# Designing a nanobody against ribosomal protein eS24

The target is small ribosomal subunit protein eS24 from a Candidatus Bathyarchaeota archaeon.

Target sequence: MRWLALKINVISNKRNELLKRNEVIFSISHNGSPTPSRIEVRREIARILKVDAERVYIRKIESVTGAAASIGEAHIYDSQDQAEIIEPEHIIRRNTQQNKGG

Starting nanobody, numbered sequentially along the chain: QVQLVESVGGLVQPGDSLRLSCAASGPISDIHIIAWFRQVPGKEREFVSHIVGRRFTRYADSVEGRFTISRDSAKRTVYLQMNTLAPEDTAAYYCAAISIFDIPDPEGIEYDSWGQGTLVTVSS

This is the structural model for those sequences.
Amino acid sequence: MRWLALKINVISNKRNELLKRNEVIFSISHNGSPTPSRIEVRREIARILKVDAERVYIRKIESVTGAAASIGEAHIYDSQDQAEIIEPEHIIRRNTQQNKGG
Amino acid sequence: QVQLVESVGGLVQPGDSLRLSCAASGPISDIHIIAWFRQVPGKEREFVSHIVGRRFTRYADSVEGRFTISRDSAKRTVYLQMNTLAPEDTAAYYCAAISIFDIPDPEGIEYDSWGQGTLVTVSS
Repeated sequence: MRWLALKINVISNKRNELLKRNEVIFSISHNGSPTPSRIEVRREIARILKVDAERVYIRKIESVTGAAASIGEAHIYDSQDQAEIIEPEHIIRRNTQQNKGG
Repeated sequence: QVQLVESVGGLVQPGDSLRLSCAASGPISDIHIIAWFRQVPGKEREFVSHIVGRRFTRYADSVEGRFTISRDSAKRTVYLQMNTLAPEDTAAYYCAAISIFDIPDPEGIEYDSWGQGTLVTVSS
């Protein structure tokens, strides 16, 4: 267990059989911590749902005004190959650790 | 304590549209999930749609593409726009609310505030 682990709750998990993915809405409780990075959220969602991180793509995270919380959306594909077919390239790039400098 | 009031429903013809509203008499903010459910007498209440925060929406498969949920934070109101109504949409419609902080289990959201319900009838 990490000392300052993120508190993420899955609010909704809808199966999309046509696109072979699950579509998740989640919340993040910050409790005095900064808004977590997209990479941190990706890893934690993967851990919670017990899936490989390369299957998880964070789409959007919005802070909740006046609360130490955020709400977000993620797509969890059945495979990385399926994600590469469907998910926009810029979303894939922001969810991977392969960033070219600047 | 949030009290919820649905707008008056109605009797409509197949293919018609109808917009329901759910007005809150207490504080509702971006931390609330607002949902619509419907129930045909003798059957289980079924999920129709919810909105989480300002814009994260989900729909039951049976209504996706025909129904749209939206909210107006200034008026403390959530709307359900129901297009292309069919007799199968006949039901009592209820709105419900819960804070995102009060959700213990994602598979079993138990909303803690409910409206009284409003009847929508689509003639056959």

All structures and binding effects described here are computational predictions, not experimental measurements.

## 1. Ile98 to Gly and Ile103 to Val

With Ile98 changed to Gly and Ile103 to Val, both in CDR3, the nanobody is expected to be a stronger binder. Position 98 makes no steady contact in either form. Val103 keeps the packing against target Ile11 and adds target Asn9. Nearby, binder Ile100 gains packing on Ile11 and backbone hydrogen bonds to target Asn9 and Ser27.

Smaller side chains may let the loop settle closer to the target's strands, though neither substitution can be credited alone. Both are kept, and this design becomes the current lead.

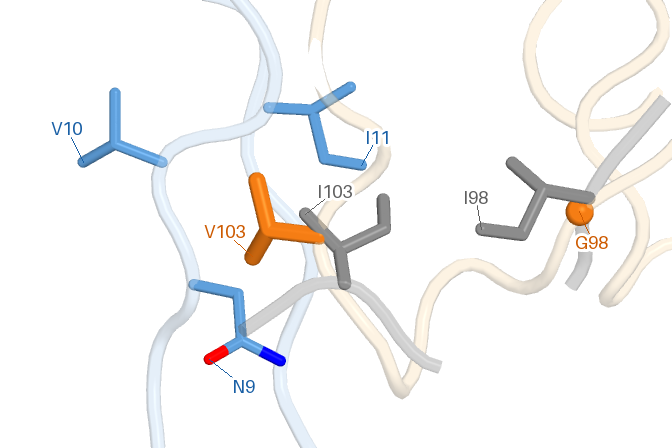
Ile103 to Val and Ile98 to Gly near target Asn9, Val10 and Ile11, with old side chains in gray, new ones in orange and target residues in blue. In every panel, a dashed line is a polar contact in that particular model; only those that persist from model to model count as bonds in the text.

## 2. Asp30 to Tyr

Changing Asp30 to Tyr in CDR1 leaves predicted binding about the same. Both side chains only graze target Val64 and Ile71, so the aromatic ring finds little to pack against. Elsewhere, binder Arg55 loses its packing on target Glu62. Asp30 stays.

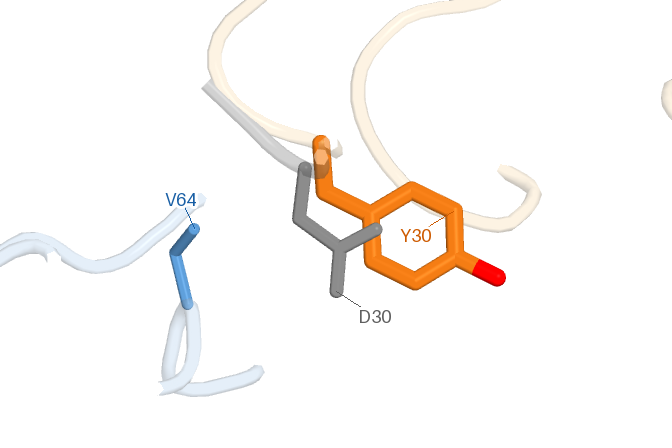
Asp30 to Tyr beside target Val64.

## 3. Val52 to Tyr and Gly53 to Leu

Together, Val52 to Tyr and Gly53 to Leu in CDR2 are predicted to destabilize the complex severely. In the current lead, Val52 sits against a hydrophobic patch formed by target Ile11, Ile25 and Ile71, while Gly53 just brushes Ile71. The variant cannot be placed reliably, so its contacts are unknown. Two bulkier side chains may simply not fit, and neither is kept.

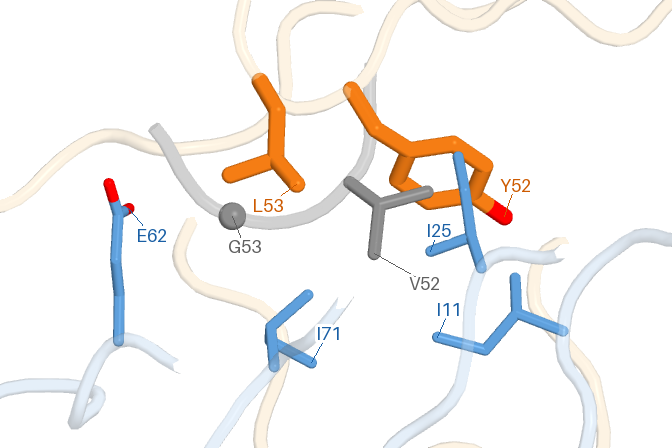
Val52 to Tyr and Gly53 to Leu with target Ile11, Ile25, Glu62 and Ile71.

## 4. Ile100 to Tyr

Replacing Ile100 with Tyr in CDR3 is expected to hurt badly. Ile100 lies against target Ile11, Ser27 and Ile71, and its backbone hydrogen-bonds to Asn9 and Ser27. No dependable binding geometry emerges with Tyr. The site probably suits a compact, branched hydrocarbon better than a long ring with a polar tip, and Ile100 is retained.

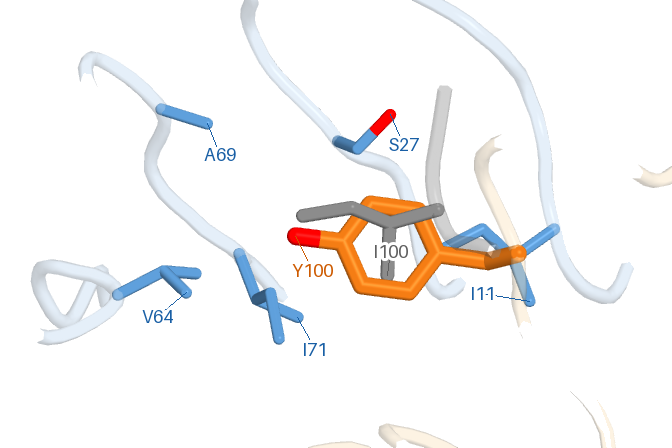
Ile100 to Tyr among target Ile11, Ser27, Val64, Ala69 and Ile71.

## 5. Phe56 to Pro

Phe56 to Pro in CDR2 gives what is expected to be a far weaker binder. The phenyl ring spreads across target Ile25, Lys60, Glu62, Ile71, Gly72 and Glu73. Proline cannot cover that surface and also restricts the loop's backbone. Either could matter, since the variant's position on the target is uncertain. The current lead stands.

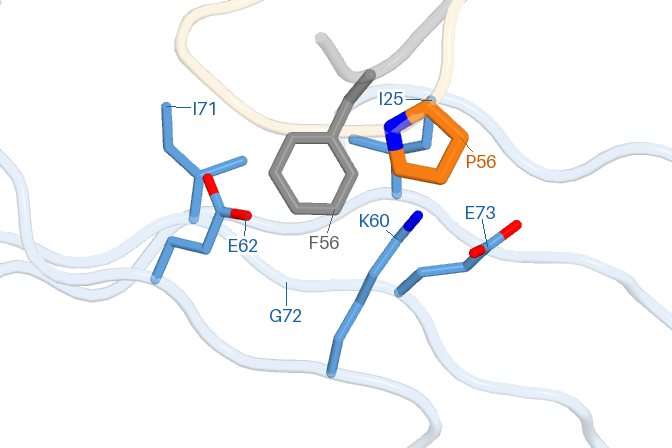
Phe56 to Pro, overlaid on the earlier design's pose, with target Ile25, Lys60, Glu62, Ile71, Gly72 and Glu73.

## 6. Gly53 to Asn and Thr57 to Gly

The CDR2 design combining Gly53 to Asn with Thr57 to Gly underperforms by a wide margin in silico. Asn53 packs against target Ile71, which Gly only skimmed, and position 57 remains at the fringe of target Ile25. However, binder Val52 loses its contact with Ile25. Removing one glycine and adding another may reshape the loop enough to disturb its hydrophobic seating. The pair is discarded.

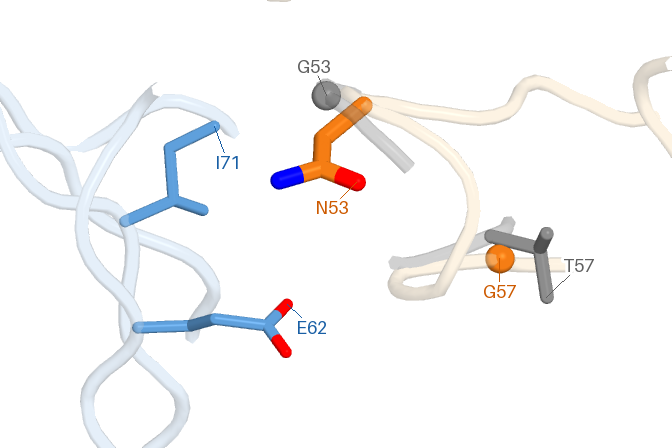
Gly53 to Asn and Thr57 to Gly near target Glu62 and Ile71.

## 7. Gly53 to Thr and Arg55 to Leu

Pairing Gly53 to Thr with Arg55 to Leu in CDR2 is predicted to be strongly destabilizing. Leu55 still rests on target Glu62 but cannot form arginine's salt bridge. Thr53, like Gly, hardly reaches target Ile71, and binder Ile100 loses its packing on target Ile11.

The missing charge pair is a plausible cause, but so is the loss of Gly53, which this design shares with designs 3 and 6. Neither substitution is adopted.

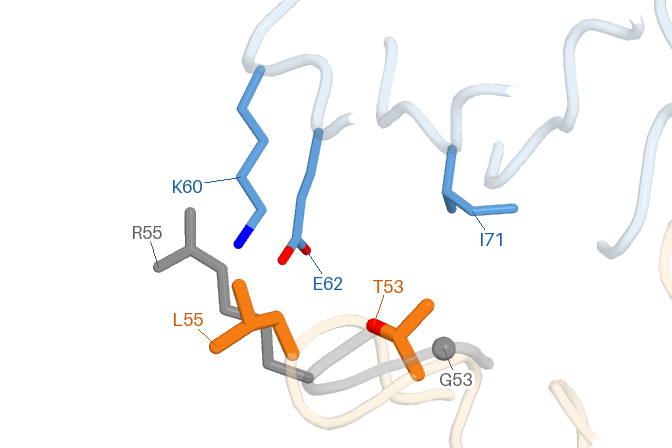
Arg55 to Leu and Gly53 to Thr with target Lys60, Glu62 and Ile71.

## 8. Val52 to Leu and Ile100 to Ser

Val52 to Leu in CDR2, made with Ile100 to Ser in CDR3, is expected to hurt greatly. Both original residues press on target Ile11 and Ile71, so the design alters the same patch from two loops. Leu is longer than Val and branches differently, while Ser gives up most of isoleucine's nonpolar surface. With no trustworthy model of the complex, these remain possible explanations only. The current lead is unchanged.

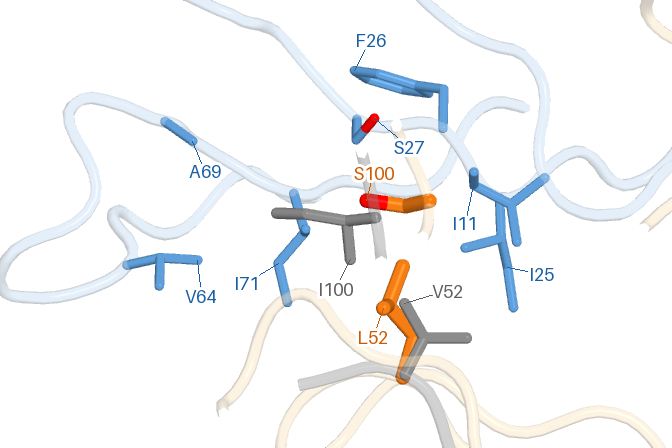
Ile100 to Ser and Val52 to Leu around target Ile11, Ile25, Ser27 and Ile71.

## 9. Phe101 to Arg and Val103 to Thr

A much weaker binder is expected from Phe101 to Arg and Val103 to Thr in CDR3. Phe101 packs on target Ala69, whereas Arg only brushes target Ser29. Thr103, similar to Val in shape but polar, loses hold of target Asn9 and Ile11. Binder Ile100 also gives up its Ile11 packing and Asn9 hydrogen bond, and binder Arg55 its packing on target Glu62.

New contacts link binder His32 to target Val64, binder Arg54 to Glu62 and binder Asp105 to Asn9. They apparently cannot make up for the lost nonpolar packing, and the design is set aside.

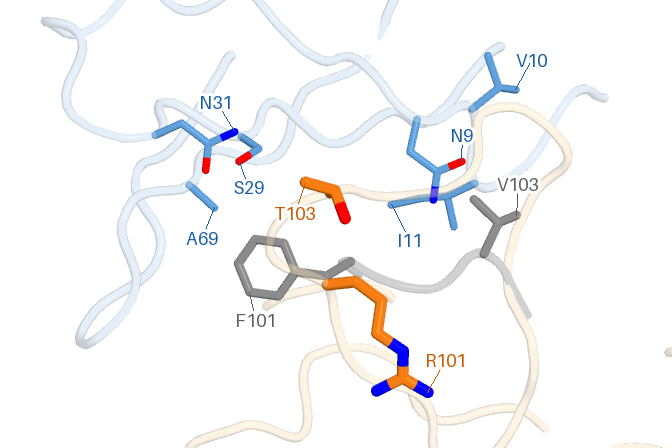
Phe101 to Arg and Val103 to Thr near target Asn9, Ile11, Ser29 and Ala69.

## 10. Val52 to Met and Tyr59 to Glu

With Val52 changed to Met and Tyr59 to Glu, this CDR2 design underperforms heavily in silico. Met52 reaches target Ile11 and Ile25 but not Ile71. Glu59 stays as marginal to target Lys14 as Tyr was, forming no salt bridge. Binder Ile33 loses target Ile11, and the Ile100 backbone loses its hydrogen bonds.

Every larger residue tried at position 52 has fared poorly, which suggests a snug site, although each came with a second substitution. Val52 and Tyr59 remain.

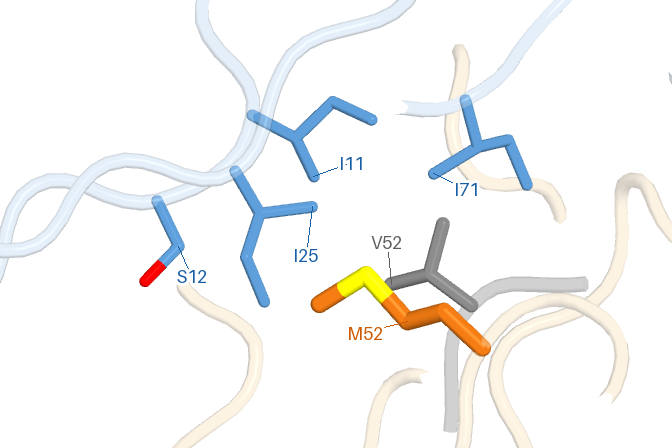
Val52 to Met with target Ile11, Ser12, Ile25 and Ile71.

## 11. Arg58 to His

Arg58 to His in CDR2 is predicted to stabilize the complex. Like Arg, His hydrogen-bonds to target Ser12 and the Glu23 backbone and packs on Lys14 and Ile25. It trades packing on Glu23 for Ser12 and Val24, and binder His50 gains its own hydrogen bond to Ser12.

The compact ring may fit these strands better while removing a positive charge next to Lys14. The predicted gain comes despite the loss of binder Ile33's contact with target Ile11 and of the Ile100 backbone hydrogen bonds. His58 joins the current lead.

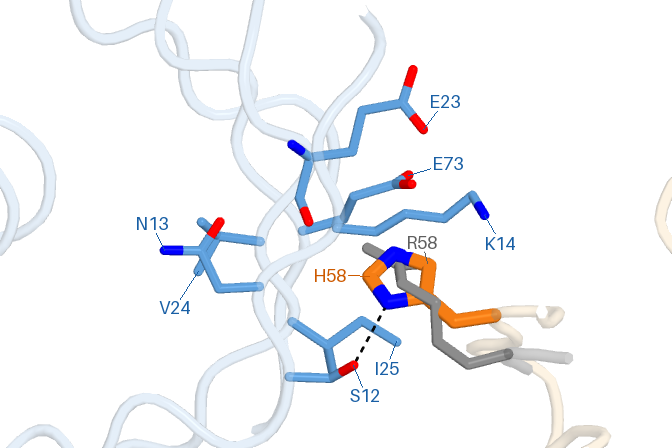
Arg58 to His with target Ser12, Lys14, Glu23, Val24 and Ile25.

## 12. Ile31 to Ala and Glu110 to Gln

The design with Ile31 to Ala in CDR1 and Glu110 to Gln in CDR3 outperforms the current lead in silico. Ile31 only skims target Val64 and Ala67, and Ala31 skims Val64 alone. Position 110 has no lasting contact either way.

What changes is that binder Asp30 now hydrogen-bonds to target Thr65. A smaller neighbor may let it approach that target loop, though removing the charge at 110 could also contribute. Both substitutions are carried forward.

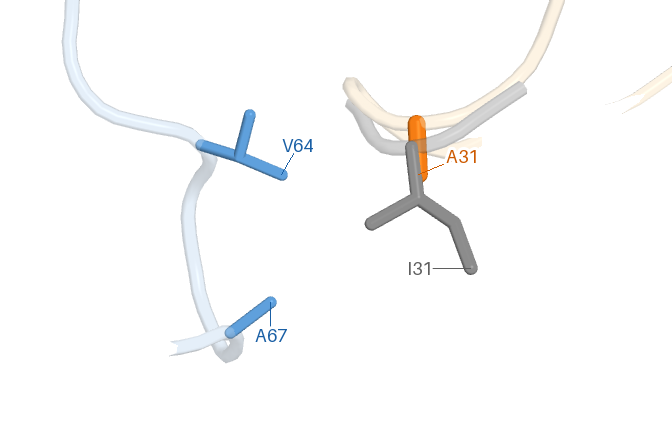
Ile31 to Ala beside target Val64 and Ala67.

## 13. His58 to Asn and Gly108 to Asn

His58 to Asn in CDR2, together with Gly108 to Asn in CDR3, is expected to hurt. Asn58 makes only glancing contact with target Ser12, Lys14 and Ile25 and lacks histidine's hydrogen bonds, while binder His50 also lets go of Ser12. Position 108 stays off the interface.

Binder Ile33's packing and the Ile100 backbone bonds return without rescuing the design. Asn may be too short for position 58, though an effect from 108 cannot be excluded. Neither is kept.

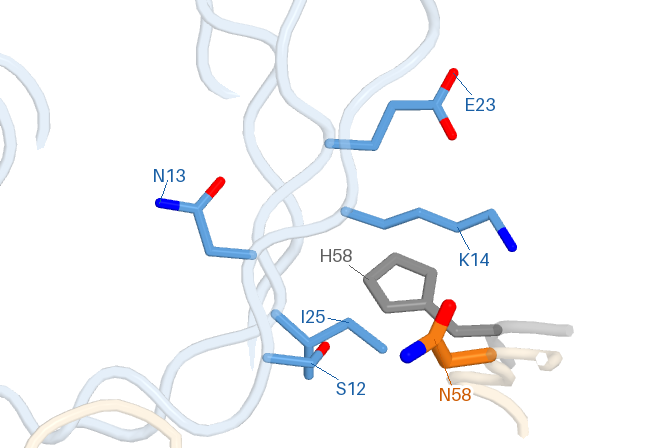
His58 to Asn with target Ser12, Lys14, Glu23 and Ile25.

## 14. His58 to Lys

On its own, His58 to Lys is predicted to destabilize the complex sharply. Lys still lies against target Ser12 and Lys14, but loses the Ile25 packing and the hydrogen bonds to Ser12 and the Glu23 backbone. A flexible chain seems a poor stand-in for the ring, and its charge may be unwelcome beside Lys14. His58 stays.

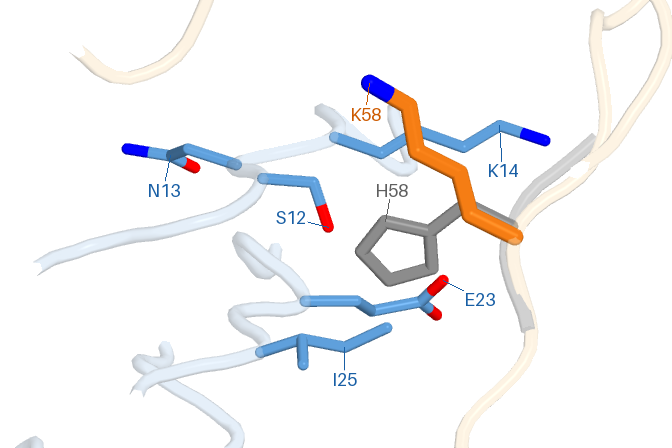
His58 to Lys with target Ser12, Lys14, Glu23 and Ile25.

## 15. Phe56 to Glu

Substituting Glu for Phe56 is expected to yield a far weaker binder. It removes the ring that covers target Ile25 and Ile71 and would bring a negative charge near target Glu62 and Glu73, though the variant's binding mode is unresolved. Since Pro fares poorly too, the simplest shared explanation is the loss of broad hydrophobic packing. Phe56 is retained.

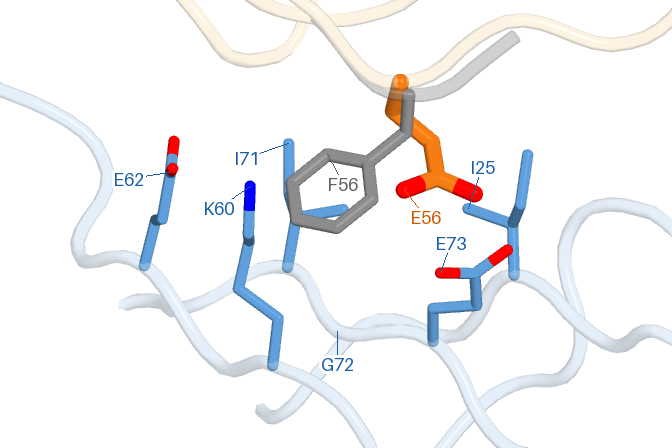
Phe56 to Glu, overlaid on the earlier design's pose, with target Ile25, Lys60, Glu62, Ile71, Gly72 and Glu73.

## 16. Asp30 to Tyr and Ile109 to Leu

Combining Asp30 to Tyr in CDR1 with Ile109 to Leu in CDR3 underperforms in silico. Asp30 packs on target Val64 and hydrogen-bonds to Thr65, including its backbone, whereas Tyr makes no steady contact. Leu109 loses isoleucine's packing on target Ile11, although binder Ile100 regains its backbone bond to target Ser27.

Tyr30 was neutral in design 2, when Asp30 had little to lose. Its cost may now be higher, or Leu109 may be responsible. The pair is dropped.

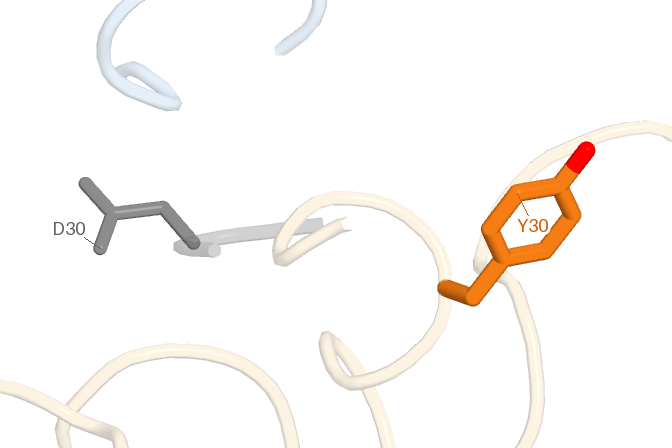
Asp30 to Tyr, with the old binder overlaid on the new pose and no target residue near enough to draw.

## 17. His32 to Ile and His58 to Arg

Changing His32 to Ile in CDR1 and His58 back to Arg in CDR2 is expected to hurt substantially. Position 32 has no steady target contact in either design. Arg58 packs on target Lys14, Glu23 and Ile25 and forms a salt bridge with Glu73, but lacks the hydrogen bonds to Ser12 and the Glu23 backbone.

Binder Asp30 loses target Val64 and Thr65, perhaps because Ile32 shifts CDR1. Restored Ile100 backbone bonds and contact between binder Val103 and target Asn9 do not compensate. The result agrees with the preference for His in design 11, but may reflect both substitutions. Neither is kept.

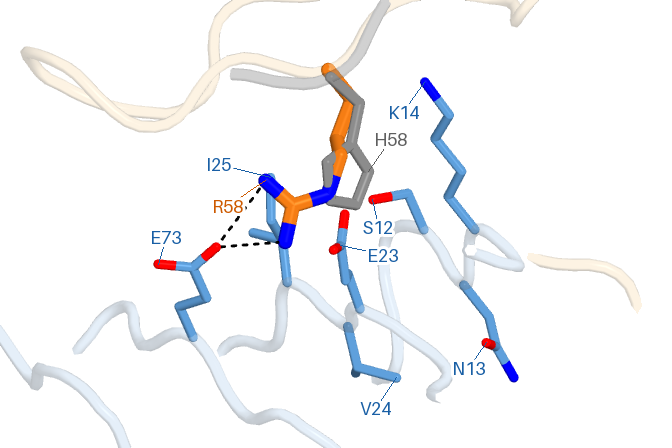
His58 to Arg with target Ser12, Lys14, Glu23, Ile25 and Glu73.

## The best design

Design 12 is the best overall, carrying Ile31 to Ala, Arg58 to His, Ile98 to Gly, Ile103 to Val and Glu110 to Gln. It is expected to be a far stronger binder than the starting nanobody, and its interface is modelled with confidence.

Final sequence: QVQLVESVGGLVQPGDSLRLSCAASGPISDAHIIAWFRQVPGKEREFVSHIVGRRFTHYADSVEGRFTISRDSAKRTVYLQMNTLAPEDTAAYYCAAGSIFDVPDPEGIQYDSWGQGTLVTVSS

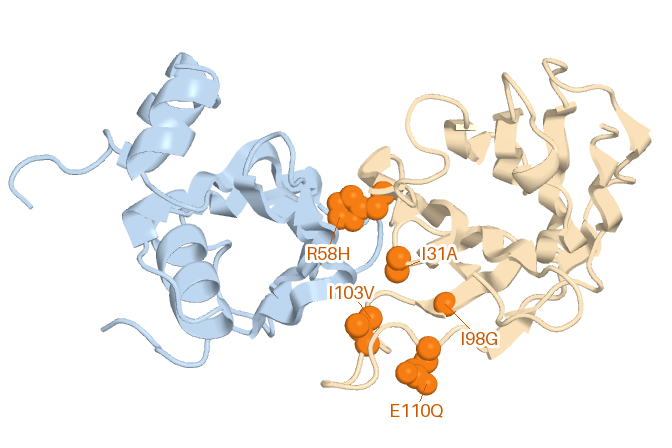
The whole final complex, with the target in pale blue, the binder in pale orange and side chains that differ from the start as orange spheres.

## What this target wants from a binder

The predictions favor closely fitted nonpolar side chains over the target's Ile11, Ile25 and Ile71. Binder Val52 and Ile100 supply compact, branched shapes, and Phe56 supplies a broad ring. Val103 and Ile109 add packing on Ile11, while Phe101 covers target Ala69.

Around that patch, they favor specific polar partners. His is the best residue tried at binder position 58, bonding to target Ser12 and the Glu23 backbone, with His50 also engaging Ser12. Binder Arg54 and Arg55 pair with target Glu62, and framework Asp61 and Glu64 pair with target Lys14. Binder Asp30 bonds to target Thr65, possibly helped by a small residue at 31.

The predictions argue against Tyr at 100, Pro or Glu at 56, and Lys at 58. On the less direct evidence of paired substitutions, they also disfavor enlarging Val52 or Gly53 and making the nonpolar CDR3 contacts polar. An added hydrogen bond or salt bridge is not enough by itself, as several designs gain one and are still expected to be weaker binders.